# Side-chain swaps in a minibinder against hydroxymyristoyl-ACP dehydratase

The target is hydroxymyristoyl-ACP dehydratase from the PVC group of bacteria.

Target sequence: MHIRTEIKQHMRSLDRAGGSPSADFVFPGAFTGFSGHFPGQPVLPGVCFIEAAVALLEAWHGREATVRQVSNAKFSRMVLPDQPVALRCVKFTNDDHGGRAAIVCEHDGAKAAEFVLDYDLVRDVKS

Starting binder: MIKLTEKQEKIKRRMKESKAPEKLLVLYLNNPFASPQEMLEMLKEELEEGDDEEENKEILKDAEKIIKKFPDISEIFKFFYLVYEKEEEEQ

Predicted structure:
Amino acid sequence: MHIRTEIKQHMRSLDRAGGSPSADFVFPGAFTGFSGHFPGQPVLPGVCFIEAAVALLEAWHGREATVRQVSNAKFSRMVLPDQPVALRCVKFTNDDHGGRAAIVCEHDGAKAAEFVLDYDLVRDVKS
Amino acid sequence: MIKLTEKQEKIKRRMKESKAPEKLLVLYLNNPFASPQEMLEMLKEELEEGDDEEENKEILKDAEKIIKKFPDISEIFKFFYLVYEKEEEEQ
Repeated sequence: MHIRTEIKQHMRSLDRAGGSPSADFVFPGAFTGFSGHFPGQPVLPGVCFIEAAVALLEAWHGREATVRQVSNAKFSRMVLPDQPVALRCVKFTNDDHGGRAAIVCEHDGAKAAEFVLDYDLVRDVKS
Repeated sequence: MIKLTEKQEKIKRRMKESKAPEKLLVLYLNNPFASPQEMLEMLKEELEEGDDEEENKEILKDAEKIIKKFPDISEIFKFFYLVYEKEEEEQ
């Protein structure tokens, strides 16, 4: 299973109505992203914040996305198993082909990660 | 709290100014089942350009070093976390 598919299973409170993507995530200890990161000290990997943001965008659009660029990534707080993290899109421009989203990830009232995603929406081609 | 080997610490310090980590991250996000060698092939194809060949060679060289030091998915996650983590400044 693609880790992004697993991450979507842990998404909560998806907000599609407000015009800006937002959702909460809670990752249990069994989440694949903790495997080997790190023995005895499970910490949400930096890449999993980004994967969660892509999962949020895909869920908001109802379409798959291809990441074109990740910019200005910073990871400032550790998120542990069972700790809620809120993902909020604080600047968002999009159209039918893709978008640019500035994402802030918050834990315990403070920023844990931030980055900008430029992405394209994958054309939905079903047989 | 998260411990790297001395070789991994050296690579982390060298890569903070490189474009290679960001490019590998994008390749991973779009190709999660690609092997390290497949990612290097994809990067070579992306960087085929006539105008900025010296920068592209440096990016590829850096990417090869990253993959050599972080050869599997678990180590790649560690690398991305530690390269992008803002370390506390101390006096």

Every structure and outcome here is predicted by computation, and none has been measured.

## E22D/N30S

What happens when two polar side chains on binder helix 2 are shortened?

Result: The mutant comes out far behind the starting design in the prediction. In that design, E22 hydrogen-bonds to target Q69, while N30 touches target T66 and V67 and hydrogen-bonds to the V67 backbone. The mutant has no reliable placement on the target. Shorter side chains may fall short of these partners, but neither swap can be singled out.

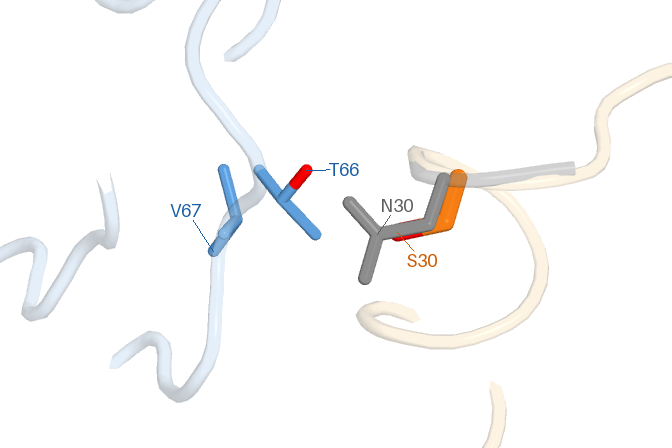
N30S beside target T66 and V67, with the old side chain gray, the new one orange and target residues blue. Each close-up shows one of several predicted models, with close polar atoms joined by dashes; the discussion ignores those that don't recur across predictions.

## I2L/L25I

How does the binder respond when a loop isoleucine and a helix 2 leucine trade identities?

Result: The pair is predicted to destabilize the complex greatly. Originally I2 rests against target F38 and L25 against target V70; afterward, the binding arrangement is uncertain. These isomers branch at different carbons, so shape may matter at one or both sites.

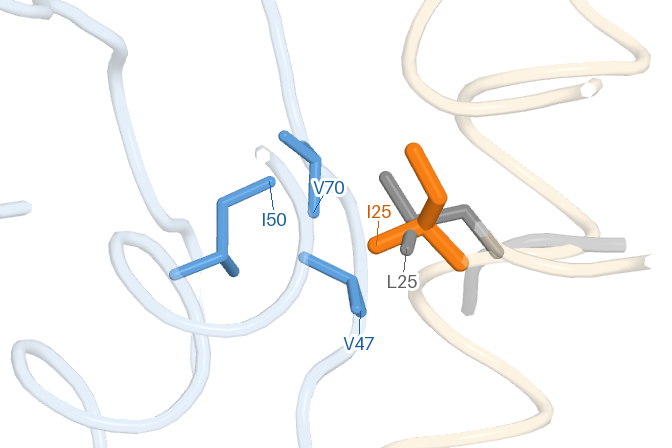
L25I, overlaid on the earlier design's pose, near target V47, I50 and V70.

## L25F

What does an aromatic ring do at binder position 25?

Result: In the prediction, this mutant falls far behind. Leucine meets target V70, whereas phenylalanine yields no dependable model of the complex. Both are hydrophobic, which suggests that the larger, flat ring fits this spot poorly.

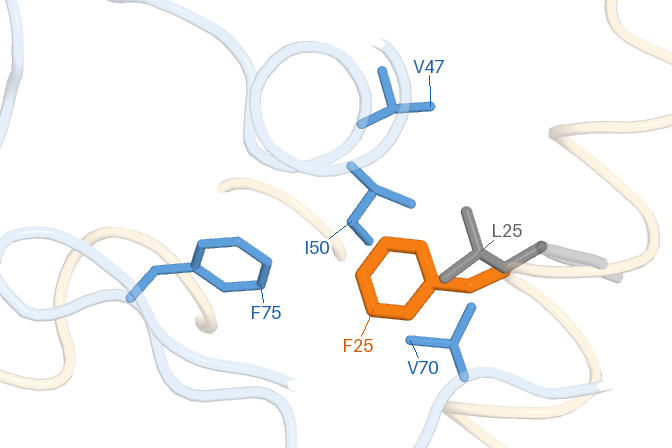
L25F with target V47, I50, V70 and F75.

## F80L

What follows from replacing a ring on binder helix 5 with leucine?

Result: The mutant comes out level in the prediction and is not kept. Neither side chain touches the target consistently in this comparison, so there is probably little to gain or lose.

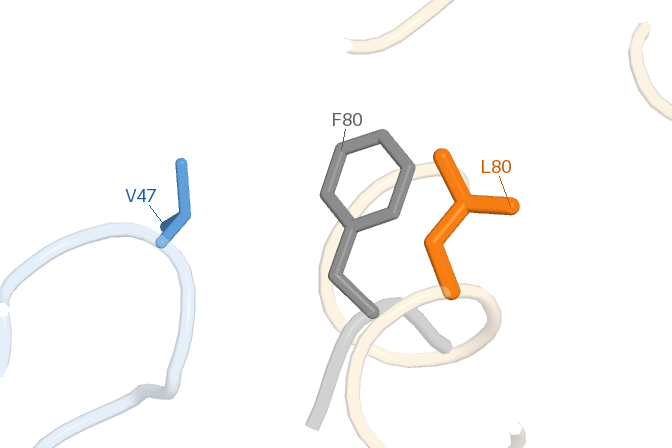
F80L near target V47.

## L29Y/Y81T

How does the binder fare with a tyrosine added to helix 2 and another removed from helix 5?

Result: A large destabilization is predicted. Binder L29 nestles against target I50, E51 and V67, its backbone hydrogen-bonding to target R4, and Y81 lies against target H37 and P45. The mutant cannot be positioned with confidence. Crowding at 29 is plausible, though the swap at 81 could also contribute.

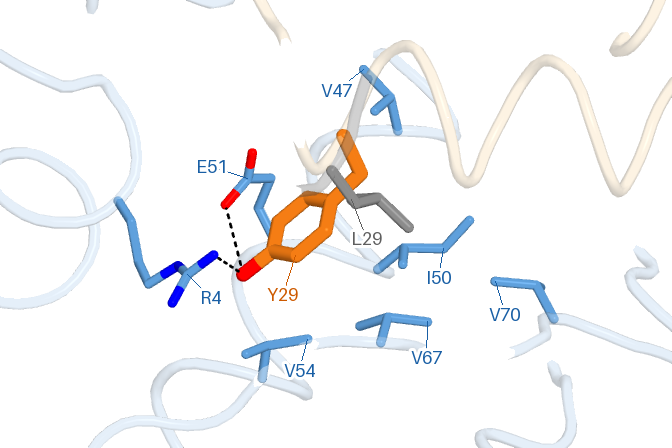
L29Y among target R4, I50, E51 and V67.

## N30A/F77L

What do smaller side chains do at binder positions 30, on helix 2, and 77, on helix 5?

Result: Together they put the mutant far behind in the prediction. N30 bonds to the target's V67 backbone and F77 touches target V47, but no convincing arrangement emerges after the swaps. Alanine cannot make asparagine's side-chain hydrogen bond. That is a possible cause, although its effect cannot be separated from that of F77L.

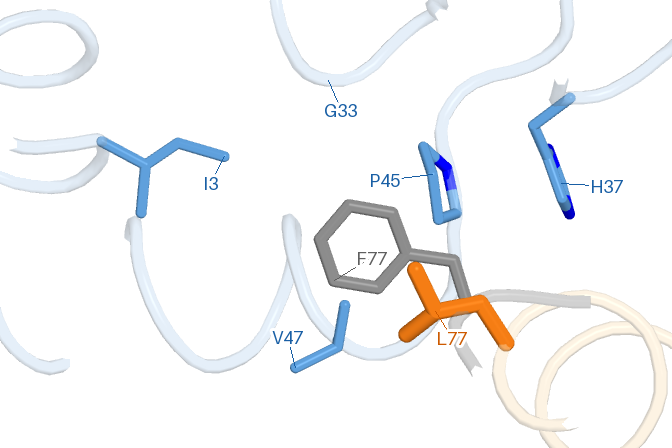
F77L near target I3, H37, P45 and V47.

## L29Q

What is the effect of an amide side chain at binder position 29?

Result: This swap is predicted to destabilize the complex severely. Leucine's fit against target I50, E51 and V67 gives way to an uncertain placement. Glutamine has the same backbone atoms to offer target R4, so the likelier problem is a polar group beside hydrophobic I50 and V67.

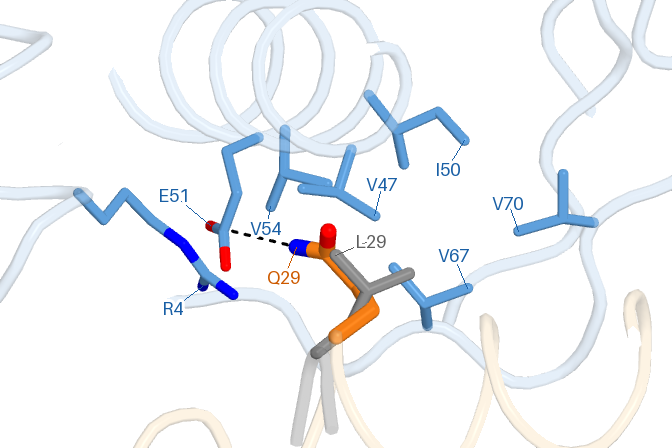
L29Q with target R4, I50, E51 and V67.

## Y81H/E85M

What comes of a histidine on binder helix 5 and a methionine in the loop that follows?

Result: The mutant comes out far ahead in the prediction and becomes the current lead, carrying both swaps forward. Where Y81 meets target H37 and P45, H81 meets H37 and F38 and adds a hydrogen bond to the target's G46 backbone. Position 85 only grazes target F75, before and after.

Elsewhere, binder Y84 gains a backbone-to-backbone hydrogen bond with target F75, and binder N30 loses contact with target T66. The new bonds may explain the gain, but neither swap can take the credit alone.

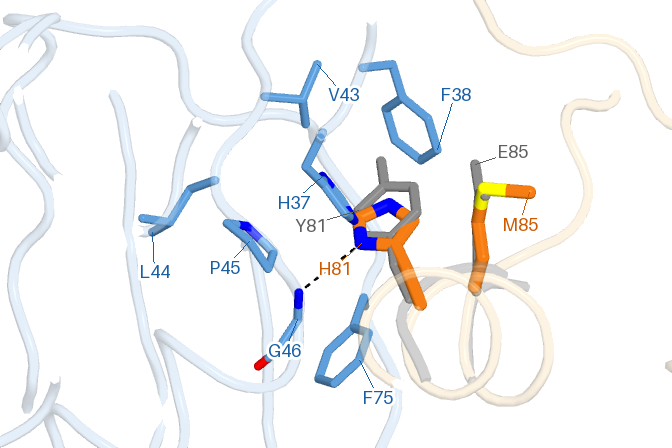
Y81H/E85M with target H37, F38, P45, G46 and F75.

## F77I

How does isoleucine compare with phenylalanine at position 77 of binder helix 5?

Result: F77I is predicted to stabilize the complex and joins the current lead. F77 touches target I3, P45 and V47, while I77 retains only P45 and V47. A compact hydrophobic side chain may sit more comfortably here, though the contacts alone do not explain the gain.

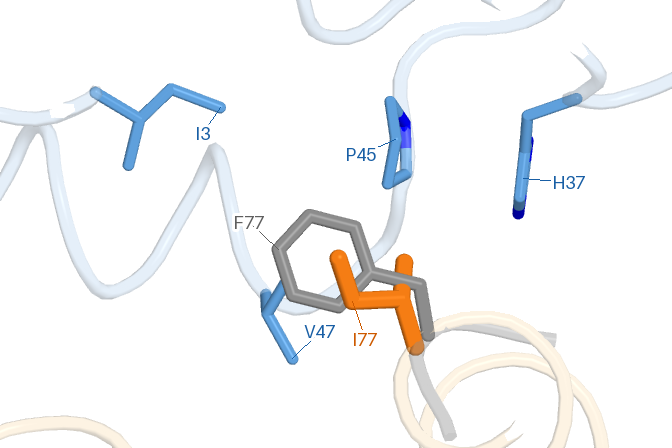
F77I beside target I3, P45 and V47.

## L25D

What does a short acidic side chain do at binder position 25?

Result: The prediction puts this mutant far behind the current lead. There, L25 lies against target I50 and V70; with aspartate, no trustworthy complex is modelled. Burying a carboxylate against hydrocarbon side chains costs it its water without supplying a partner, a likely source of the loss.

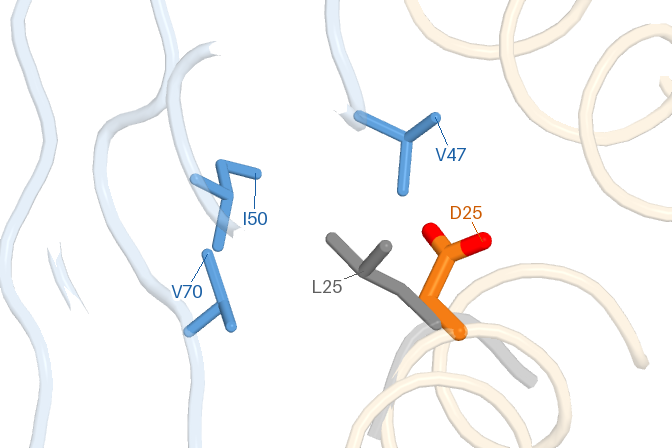
L25D near target V47, I50 and V70.

## L25F/K86R

How does phenylalanine at binder position 25 behave alongside an arginine in the C-terminal loop?

Result: The combination is predicted to destabilize the complex sharply. In the current lead, L25 touches target I50 and V70, while K86 meets target K74 and S76 and shares a backbone hydrogen bond with F75. The mutant's placement is unresolved. L25F already falls far behind alone, so this says little about arginine.

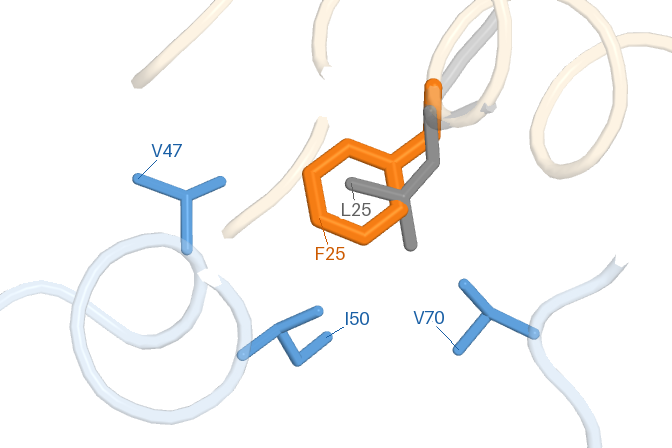
L25F beside target V47, I50 and V70.

## K78L/Q91N

What happens with leucine for a helix 5 lysine and a shorter amide at the binder's C-terminus?

Result: The prediction is essentially unchanged, and neither swap is retained. Both K78 and L78 lean on target F38, suggesting that lysine's hydrocarbon stem serves about as well as leucine. Position 91 makes no lasting target contact in either form.

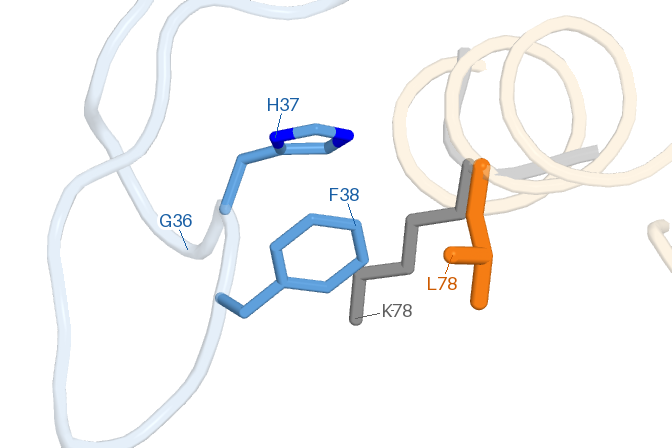
K78L with target G36, H37 and F38.

## L25E

How does the longer acid, glutamate, perform at binder position 25?

Result: It comes out far behind in the prediction. Leucine's contacts with target I50 and V70 are replaced by no well-defined arrangement. As with aspartate, charge probably suits this hydrophobic patch poorly, and extra reach does not help.

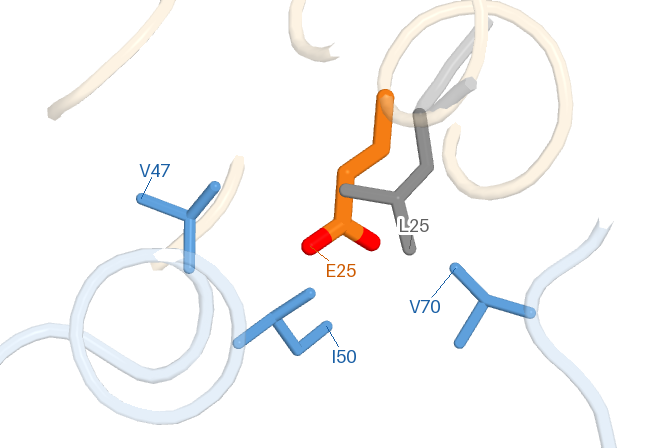
L25E near target V47, I50 and V70.

## Y84M

What changes when a flexible chain replaces the ring at position 84 of binder helix 5?

Result: Y84M is predicted to destabilize the complex greatly. Methionine still touches target A73 and F75, as tyrosine does, but the backbone-to-backbone hydrogen bond with F75 disappears. The ring may hold the binder's main chain where that bond can form.

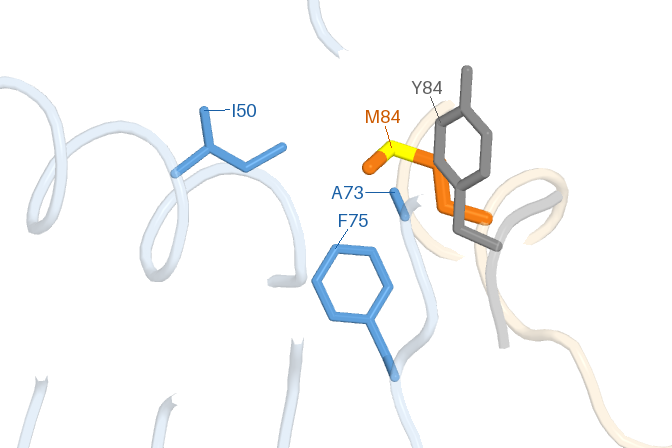
Y84M with target I50, A73 and F75.

## E22V/P32E

What follows when binder helix 2 loses an acid and the next loop gains one?

Result: The mutant runs about even with the current lead in the prediction and is set aside. E22, which now only brushes target V70, S71 and N72, becomes a valine resting on V70. Position 32 touches target H2 as either proline or glutamate. Both sites appear tolerant, although opposing effects could cancel.

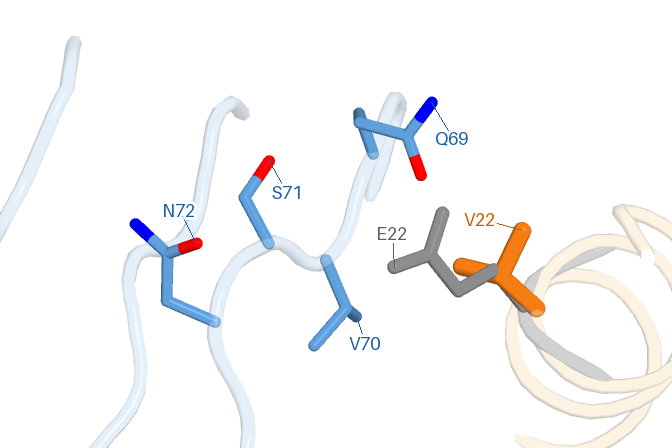
E22V beside target Q69, V70, S71 and N72.

## H81D

What does aspartate do in place of histidine at position 81 of binder helix 5?

Result: The mutant comes out ahead in the prediction, and D81 enters the current lead. H81 lies against target H37 and P45 and hydrogen-bonds to the G46 backbone. D81 gives up that packing, keeps a bond to G46 and adds one to H37. A carboxylate can accept hydrogen bonds from both a histidine and a backbone NH, which probably explains its advantage here.

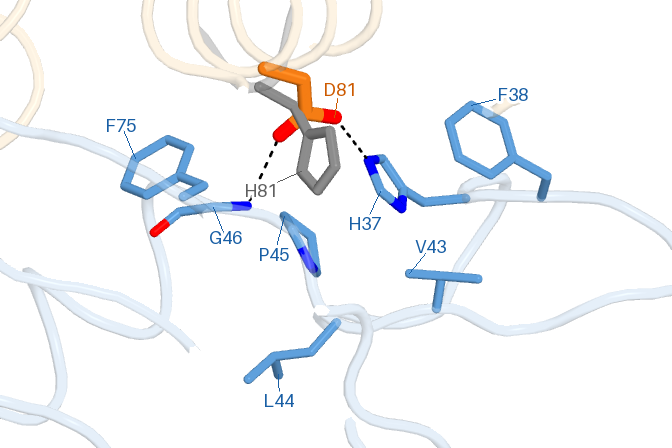
H81D with target H37, P45 and G46.

## V26A

What happens when valine is trimmed to alanine at position 26 of binder helix 2?

Result: No clear change is predicted, and the current lead keeps valine. V26 lies along target V67, R68 and Q69, whereas A26 only skims V67 and R68. The lost contact apparently contributes little.

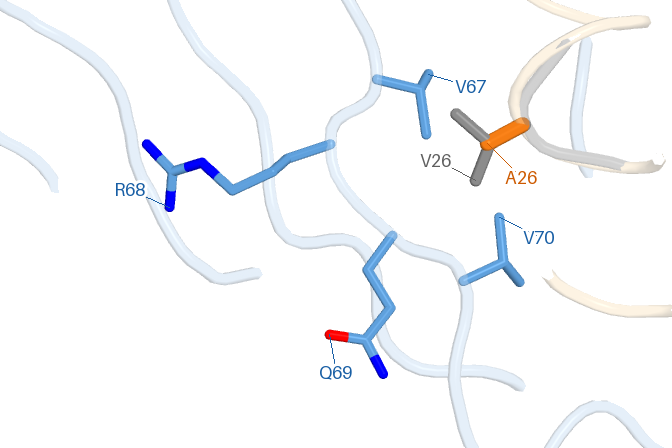
V26A alongside target V67, R68 and Q69.

## L25P/Y84W

How does the binder fare with proline in helix 2 and tryptophan in helix 5?

Result: The pair lands far behind in the prediction. L25 meets target I50 and V70, and Y84 meets target A73 and F75, but the mutant finds no credible placement. Proline can disrupt a helix and tryptophan may be too bulky, so either could be responsible.

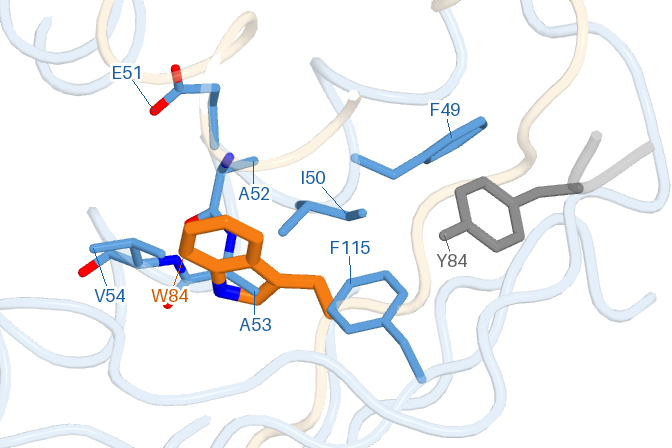
Y84W, overlaid on the earlier design's pose, with target residues including F49, I50 and E51.

## The final design and what the target favors

The best design overall carries F77I/Y81D/E85M relative to the start. It comes out far ahead of that design in the prediction, with a confidently modelled interface.

Final binder: MIKLTEKQEKIKRRMKESKAPEKLLVLYLNNPFASPQEMLEMLKEELEEGDDEEENKEILKDAEKIIKKFPDISEIIKFFDLVYMKEEEEQ

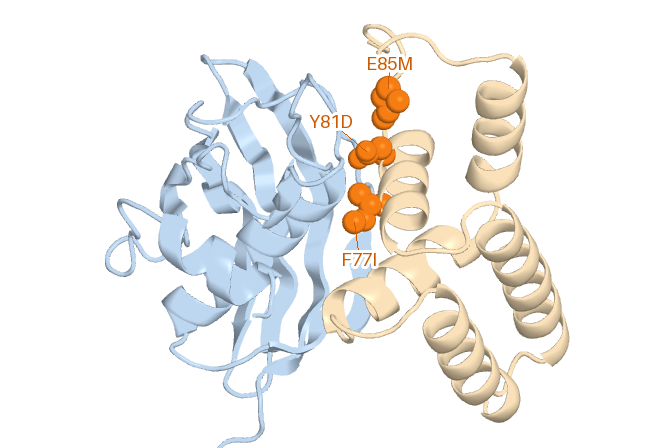
The final complex, with the target pale blue, the binder pale orange and side chains that differ from the start as orange spheres.

On binder helix 2, the predictions favor leucines at 25 and 29, covering target I50, V67 and V70. Avoid acids or phenylalanine at 25 and glutamine at 29. N30, bonded to the target's V67 backbone, seems worth keeping, though it is only ever changed in paired swaps.

On binder helix 5, the predictions favor isoleucine at 77 against target P45 and V47, and aspartate at 81 to hydrogen-bond with target H37 and G46. Tyrosine is preferred to methionine at 84, where it joins binder K86 in making backbone hydrogen bonds to target F75. Binder positions 22, 26, 32, 78, 80 and 91 appear to tolerate the swaps that come out level. Overall, the modelled target favors well-fitted hydrophobic side chains on its nonpolar patches, with polar groups placed where a hydrogen-bond partner is within reach.